# Reading an antibody interface on a DUF982 protein, swap by swap

A loop tyrosine, nestled against antibody tryptophans, was the most distinctive residue of this site on a DUF982 domain-containing protein from the Rhizobium/Agrobacterium group. Nearby helices offered both acidic and hydrophobic side chains. All structures and outcomes here are model predictions, untested by experiment.

Target: MTTSELKVAVRPLHVEIDGVGRYRQVFSVDDLAALLLGGGWPQSAKADPAFHRALATSLDAMELYIDPETAREAFVRAAHAAGMHVLPDDMAEMRKAG

Starting antibody Fv: VH: QVQLVQSGAEVKKPGASVKVSCKASGFISTDDRIHWVRQAPGQRLEWMGWINLSNGKTIYDAKFQGRVTITRDTSASTAYMELSSLRSEDTAVYYCARADEDNRNLDVWGQGTLVTVSS VL: DIVMTQSPDSLAVSLGERATINCKSSQSLFRPVFGKSFLAWYQQKPGQPPKLLIYWASNRASGVPDRFSGSGSGTDFTLTISSLQAEDVAVYYCKQAYRRATFGGGTKVEIK

Predicted complex (target, then binder):
């Protein structure tokens, strides 16, 4: 059995949290919560309403009250408010810029 | 101070529907969700679903999906739970409740509404 | 679903004596991200809604007397009433908040 069976799976993403162009991979809502609460999340961004919504929806999804996709969407908004890119979500916009 | 006040007891026949109201008052909330929980005589508590009063989003437990409908009246700060196709085993006290924002446990409860289903 | 199993089903205790109620979950309720076990205890008196007593396994809710205490972690939890009072006659339920809420079967506490 894998650790993914003990966590609430989410449609995978990579978030630019380890520095410019440096991404961390996420497979579960539990991982989303860990990133939001971890030391890598910018402190200035923790005051943004998007951060609080992402954390609240991650908790709801871990409790199986809501669809994990809802938590993923809120997480992406929080990441964007913190100045981070998310893959694959941002690929279309990044291609247009290039 | 948060209070939840429910509508009065109901007696129904099998096959009918029941609609229970839950008026929320006296709270300033960043979490506007109302949970519904029932308890049949001598049985454990059973979570049914919730509604967010601000946006109307609903989530139902699979056991009740298709028979339960939770709605709201935003102007009255009121949630409603409707259970259709009633059976005798739906005889229970139906509670509305609100979770604490920090510990996420149901810390404010309505007084309960007894629904009796008998032929 | 997470199955919550309480023991005993009923318990008769003399006034002023200790009452001990056990709850076991079918899986761990501990979340490392929060460092907490998501287990709560509720008291339900006849004709009343449940009342939250204990959350996160060992934290007393506001207004709950000191004689109520919770302990345990992971899958095994205990509610203790150190000196039973007449007003403590009730059914006690454990509840998990790790997933969609499920409750234990209850433990009825009576005066001996």
């Amino acid at each position: 059995m894998t650790t993914s069976e003990l966590k609430v799976a989410v449609r995978p993403l990579h978030v630019e949290i380890d520095g410019v162009g440096r991404y961390r991979q996420v497979f579960s809502v539990d991982d989303l919560a860990a990133l939001l609460l971890g030391g890598g999340w910018p402190q200035s961004a923790k005051a943004d309403p998007a951060f609080h919504r992402a954390l609240a929806t991650s908790l709801d999804a871990m409790e199986l009250y809501i669809d994990p996709e809802t938590a993923r969407e809120a997480f992406v908004r929080a990441a964007h408010a913190a100045g981070m890119h998310v893959l694959p979500d941002d690929m279309a916009e990044m291609r247009k810029a290039g | 101070q948060v209070q939840l006040v429910q509508s009065g007891a109901e007696v129904k026949k099998p096959g009918a529907s029941v609609k229970v109201s839950c008026k929320a008052s006296g709270f300033i909330s960043t979490d506007d969700r109302i949970h519904w929980v029932r308890q049949a005589p001598g049985q454990r508590l059973e979570w049914m679903g919730w509604i967010n009063l601000s946006n109307g989003k609903t989530i139902y437990d699979a056991k009740f999906q298709g028979r339960v409908t939770i709605t709201r009246d935003t102007s009255a700060s009121t949630a409603y739970m409707e259970l259709s196709s009633l059976r005798s085993e739906d005889t229970a006290v139906y509670y509305c409740a609100r979770a604490d924002e920090d510990n996420r446990n149901l810390d404010v409860w309505g007084q309960g509404t007894l629904v009796t289903v008998s032929s | 679903d997470i199955v919550m199993t309480q023991s005993p089903d009923s318990l008769a205790v003399s006034l002023g004596e200790r009452a001990t109620i056990n709850c076991k979950s079918s899986q761990s309720l501990f979340r490392p991200v929060f460092g907490k076990s998501f287990l709560a205890w509720y008291q339900q008196k006849p004709g009343q809604p449940p009342k939250l007593l204990i959350y996160w396994a060992s934290n007393r809710a506001s207004g709950v007397p000191d004689r109520f205490s919770g302990s345990g972690s992971g899958t095994d939890f205990t509610l203790t009433i150190s000196s039973l009072q007449a007003e403590d006659v009730a059914v006690y339920y454990c509840k998990q908040a790790y997933r969609r809420a499920t409750f234990g079967g209850g433990t009825k506490v009576e005066i001996k």

Antibody residues carry HC or LC for heavy or light chain, numbered sequentially along each. Unprefixed residues, like that tyrosine, Y65, belong to the target. Each design was compared with the parent sequence, the best up to that point.

## 1. LC R99F

LC R99, in CDR-L3, hydrogen-bonded to the backbones of L6 and M62 and rested against L64. With phenylalanine there, predicted affinity decreased sharply. No reliable pose emerged, perhaps because the ring could not donate those hydrogen bonds.

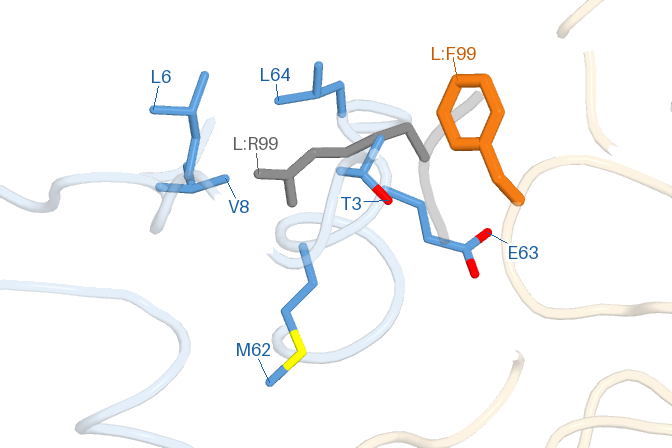
LC R99F near L6, M62 and L64, with the old side chain gray, the new one orange and target residues blue. Throughout, dashed lines are the polar contacts of just the one model drawn; the text follows the consensus of the predictions, so the two can differ.

## 2. LC A101F

LC A101, also in CDR-L3, only grazed Y65. The phenylalanine design was predicted to bind far worse. Its placement was uncertain, but a large ring may have crowded the space beside Y65.

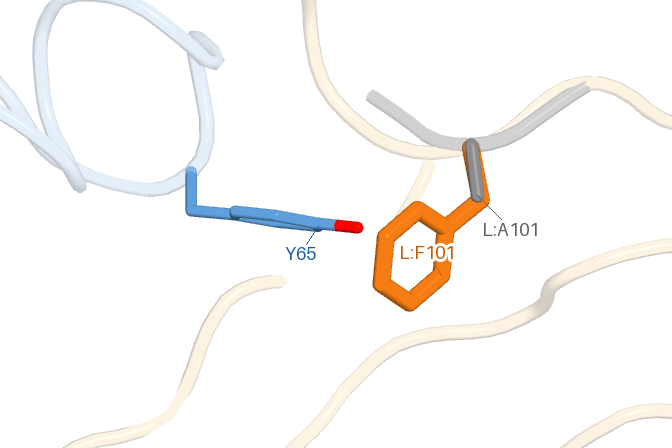
LC A101F beside Y65, overlaid on the parent's pose.

## 3. LC R100H

LC R100 lay against L64 and Y65, hydrogen-bonding backbone to backbone with E63 and also to the backbone of L64. Histidine greatly reduced predicted binding. The complex could not be modelled with confidence; a rigid ring may have fitted poorly along this target loop.

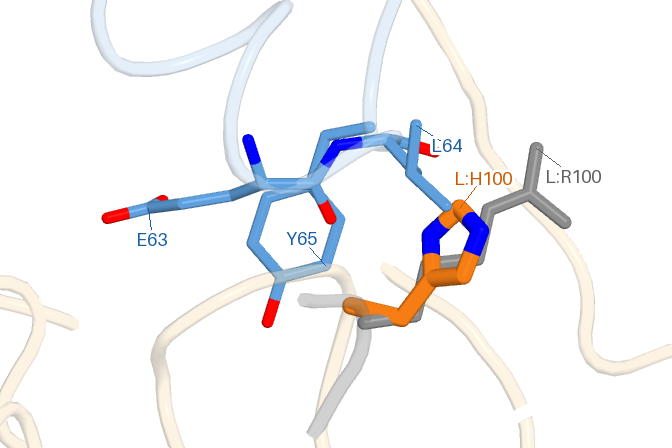
LC R100H with E63, L64 and Y65, overlaid on the parent's pose.

## 4. LC R31K and LC A101R

LC R31, in CDR-L1, formed a salt bridge with D30, packed against M62 and hydrogen-bonded to its backbone. LC A101 just brushed Y65. Together, the swaps were far inferior by the score and left no dependable pose. Lysine may have failed to span D30 and M62, or arginine may have been too bulky at LC 101; the effects could not be separated.

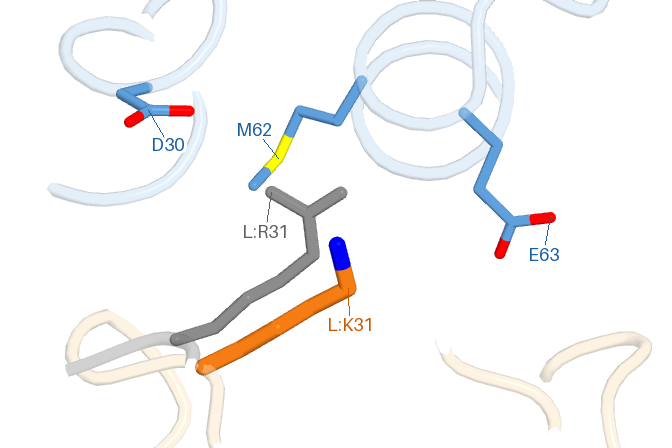
LC R31K near D30, M62 and E63.

## 5. HC R33N

HC R33, in CDR-H1, made a salt bridge with D60. Predicted affinity increased with asparagine, and this design became the parent sequence.

HC N33 hardly reached D60, and HC I59 lost contact with Y65, so the contacts did not explain the gain. Possibly a second arginine was unfavorable where HC R104 already paired with D60.

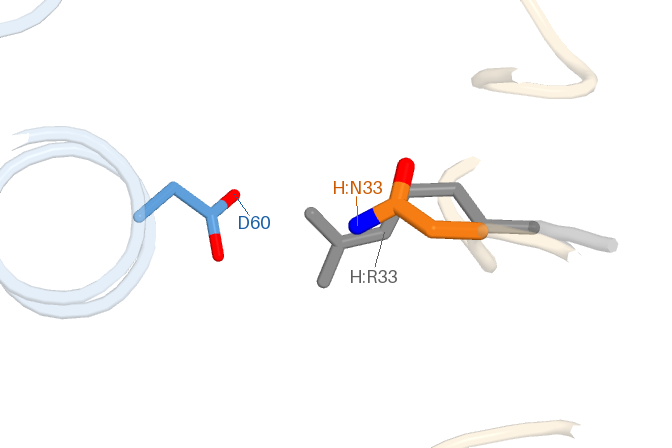
HC R33N beside D60.

## 6. LC R100G

This swap removed the side chain of LC R100, the residue running along E63, L64 and Y65. It was expected to hurt badly, and no trustworthy pose was found. Glycine can still make backbone hydrogen bonds, so lost packing on Y65 or a floppier CDR-L3 seemed likelier causes.

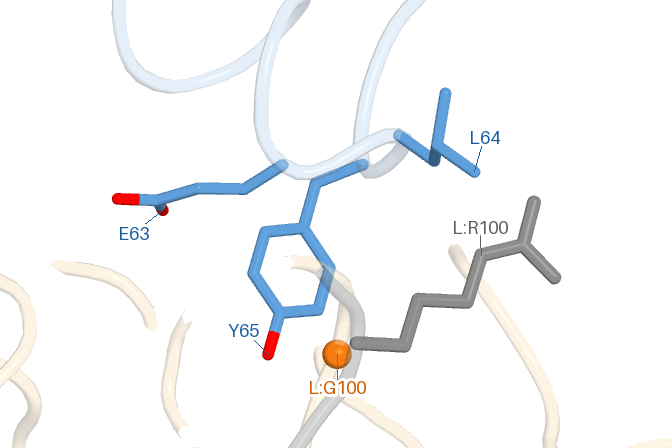
LC R100G with E63, L64 and Y65, overlaid on the parent's pose.

## 7. LC A97V

LC A97, in CDR-L3, made only glancing contact with E63. Valine left predicted binding essentially unchanged, and the parent sequence stayed. The new side chain was just as peripheral, which probably explained the indifference, although HC I59 regained contact with Y65.

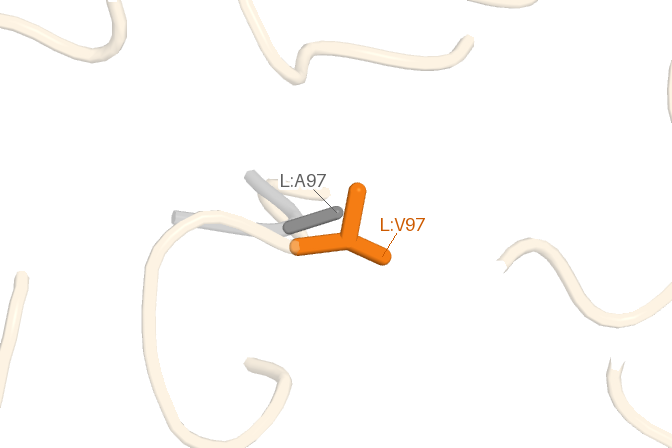
LC A97V, with no target residue close enough to draw.

## 8. HC R104N

HC R104, in CDR-H3, packed against L59 and E63 and formed salt bridges with D60 and E63. The asparagine design was predicted to bind worse.

HC N104 kept the packing and hydrogen-bonded to both acids. HC D102 also gained a hydrogen bond to H52, and LC F38 met L59. These neutral contacts apparently could not replace a positive charge in an acidic patch.

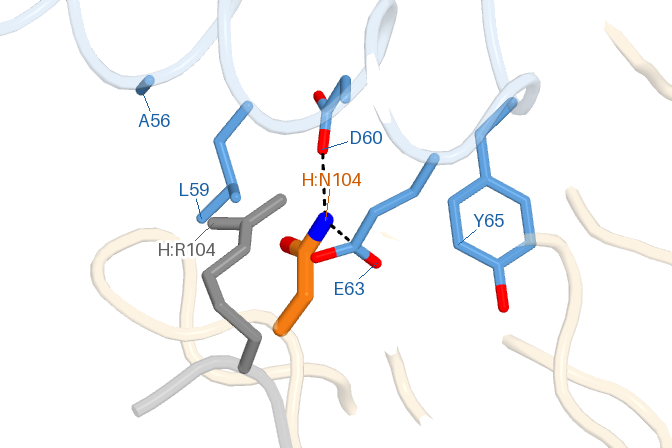
HC R104N among L59, D60 and E63.

## 9. LC R99K

Lysine retained the charge of LC R99, which touched L64 and bonded to the L6 and M62 backbones. Predicted affinity fell steeply, with no convincing pose. Since phenylalanine had also fared badly, the position probably needed arginine's broad, hydrogen-bonding guanidinium group, beyond charge or bulk alone.

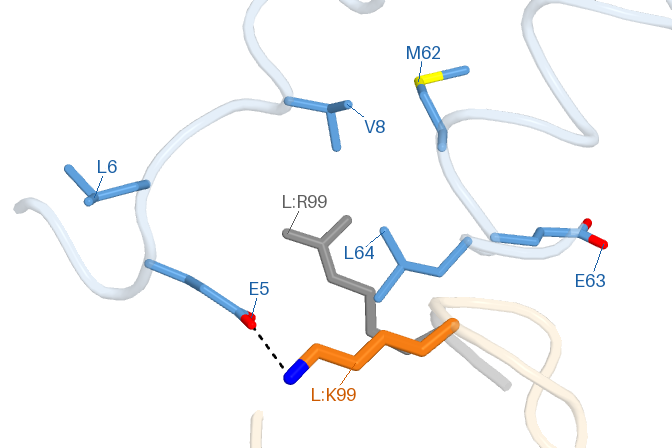
LC R99K near L6, M62 and L64.

## 10. LC P32S and LC F34L

In CDR-L1, LC P32 leaned on E5, while LC F34 covered L37, L59 and M62. The pair was superior by the score and was carried into the parent sequence.

LC S32 hydrogen-bonded to E5 through both backbone and side chain, whereas LC L34 only skimmed L37 and L59. HC N33 gained a hydrogen bond to D60, and LC V33 reached M62. Replacing proline frees a backbone NH, which may have helped, but neither swap was tested alone.

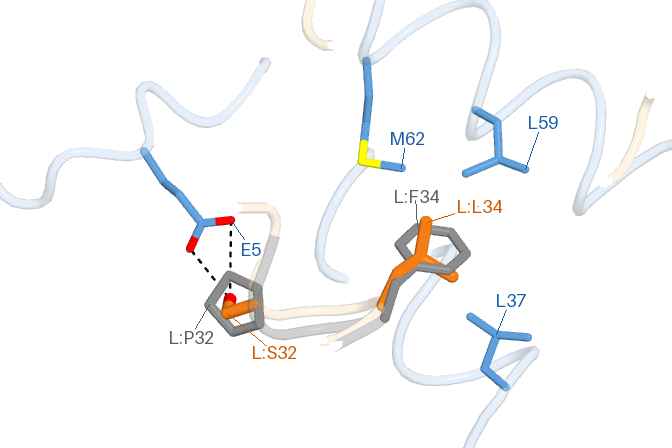
LC P32S and LC F34L with E5, L37, L59 and M62.

## 11. HC R104M

Methionine put a long, uncharged chain in place of HC R104, the partner of D60 and E63. Predicted binding was much reduced, and the pose became unreliable. Asparagine had at least offered hydrogen bonds; methionine probably left the acids without a polar partner here.

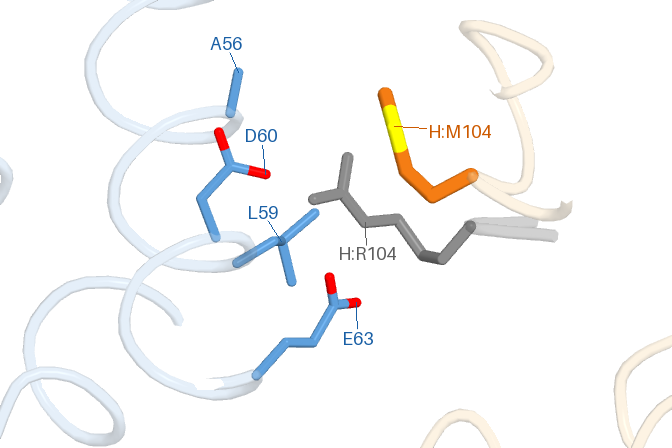
HC R104M near L59, D60 and E63, overlaid on the parent's pose.

## 12. HC R104Y and LC A101H

HC R104 paired with D60 and E63, and LC A101 by now made a backbone hydrogen bond to Y65. The double swap was predicted to bind far worse and gave no credible pose. Lost charge at HC 104 and added bulk at LC 101 both matched earlier setbacks, so either could have been responsible.

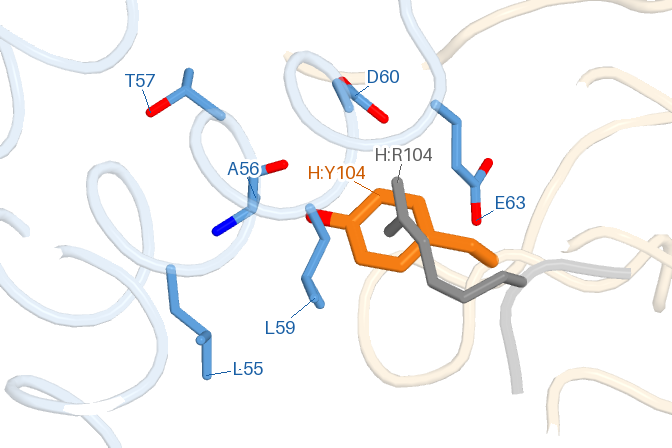
HC R104Y near L59, D60 and E63.

## 13. LC S32G

LC S32 held E5 through backbone and side-chain hydrogen bonds. Predicted affinity was about the same with glycine, so serine stayed. LC G32 kept the backbone bond, while HC N33 lost its bond to D60. The serine hydroxyl therefore seemed dispensable.

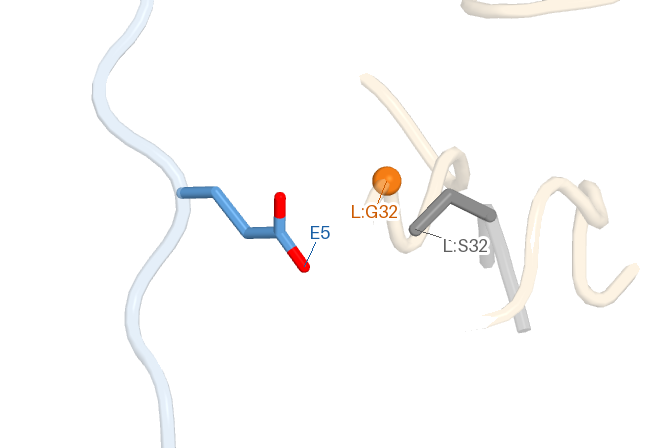
LC S32G beside E5.

## 14. LC V33T

LC V33, in CDR-L1, sat against A33, A34 and M62. Threonine was expected to help, and it entered the parent sequence.

LC T33 hydrogen-bonded to K7 and packed against D30. Further away, HC D31 met R53, and HC D102 touched L55 and hydrogen-bonded to H52. Meanwhile, HC R104 let go of E63, and LC R99 lost its bond to M62. A hydroxyl on a valine-sized side chain plausibly suited the polar neighbors, though the wider shift may also have contributed.

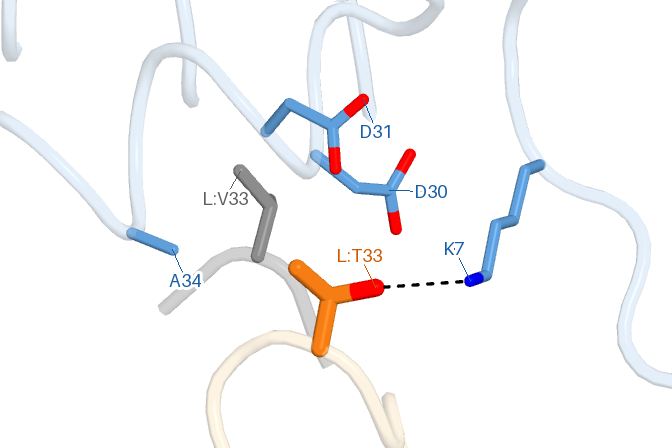
LC V33T near K7, D30 and A34, with the old binder overlaid on the new pose.

## 15. LC R100I

LC R100 still bonded to the E63 and L64 backbones and packed against Y65. With isoleucine, predicted binding was roughly unchanged, and arginine was retained.

LC I100 kept the E63 backbone bond and the Y65 packing. The L64 bond disappeared, as did a backbone bond from LC A101 to E63. Set beside histidine and glycine, this suggested that aliphatic packing mattered more than charge, although those swaps were made in earlier parent sequences.

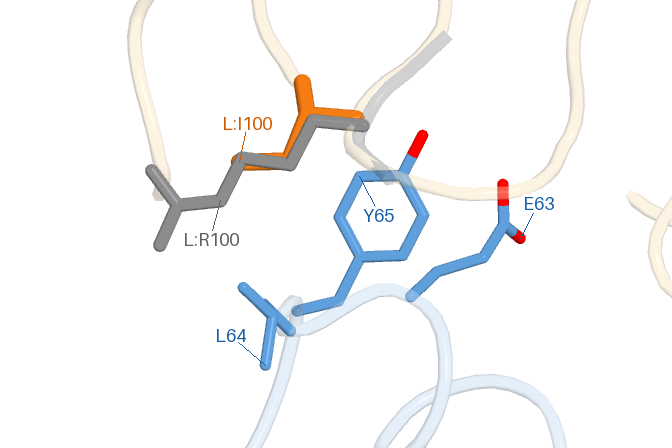
LC R100I with E63, L64 and Y65.

## What this target wants

The best was design 14, carrying HC R33N and LC P32S, V33T and F34L. It had a confidently modelled interface and was predicted to bind far better than the start.

Final sequence: VH: QVQLVQSGAEVKKPGASVKVSCKASGFISTDDNIHWVRQAPGQRLEWMGWINLSNGKTIYDAKFQGRVTITRDTSASTAYMELSSLRSEDTAVYYCARADEDNRNLDVWGQGTLVTVSS VL: DIVMTQSPDSLAVSLGERATINCKSSQSLFRSTLGKSFLAWYQQKPGQPPKLLIYWASNRASGVPDRFSGSGSGTDFTLTISSLQAEDVAVYYCKQAYRRATFGGGTKVEIK

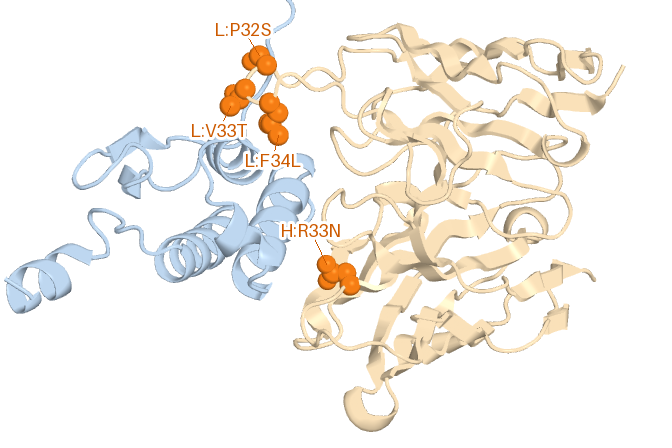
The final complex, with the target pale blue, the antibody pale orange and side chains changed from the start as orange spheres.

The predictions favored arginine at HC 104, facing D60, and at LC 99, beside L64. LC R31 bridged D30 and M62, though it was never changed alone. Y65 was cradled by HC H35, W47, W50 and I59, none of them varied, and by LC 100, where arginine or isoleucine served.

Elsewhere, the models preferred smaller or more polar residues: asparagine at HC 33, threonine at LC 33 near K7, and serine or glycine at LC 32 beside E5, together with leucine at LC 34 against the helix bearing A33 and A34.

They argued against neutral residues at HC 104, lysine or phenylalanine at LC 99, glycine or histidine at LC 100, and bulk at LC 101, where alanine let the backbone bond to E63 and Y65.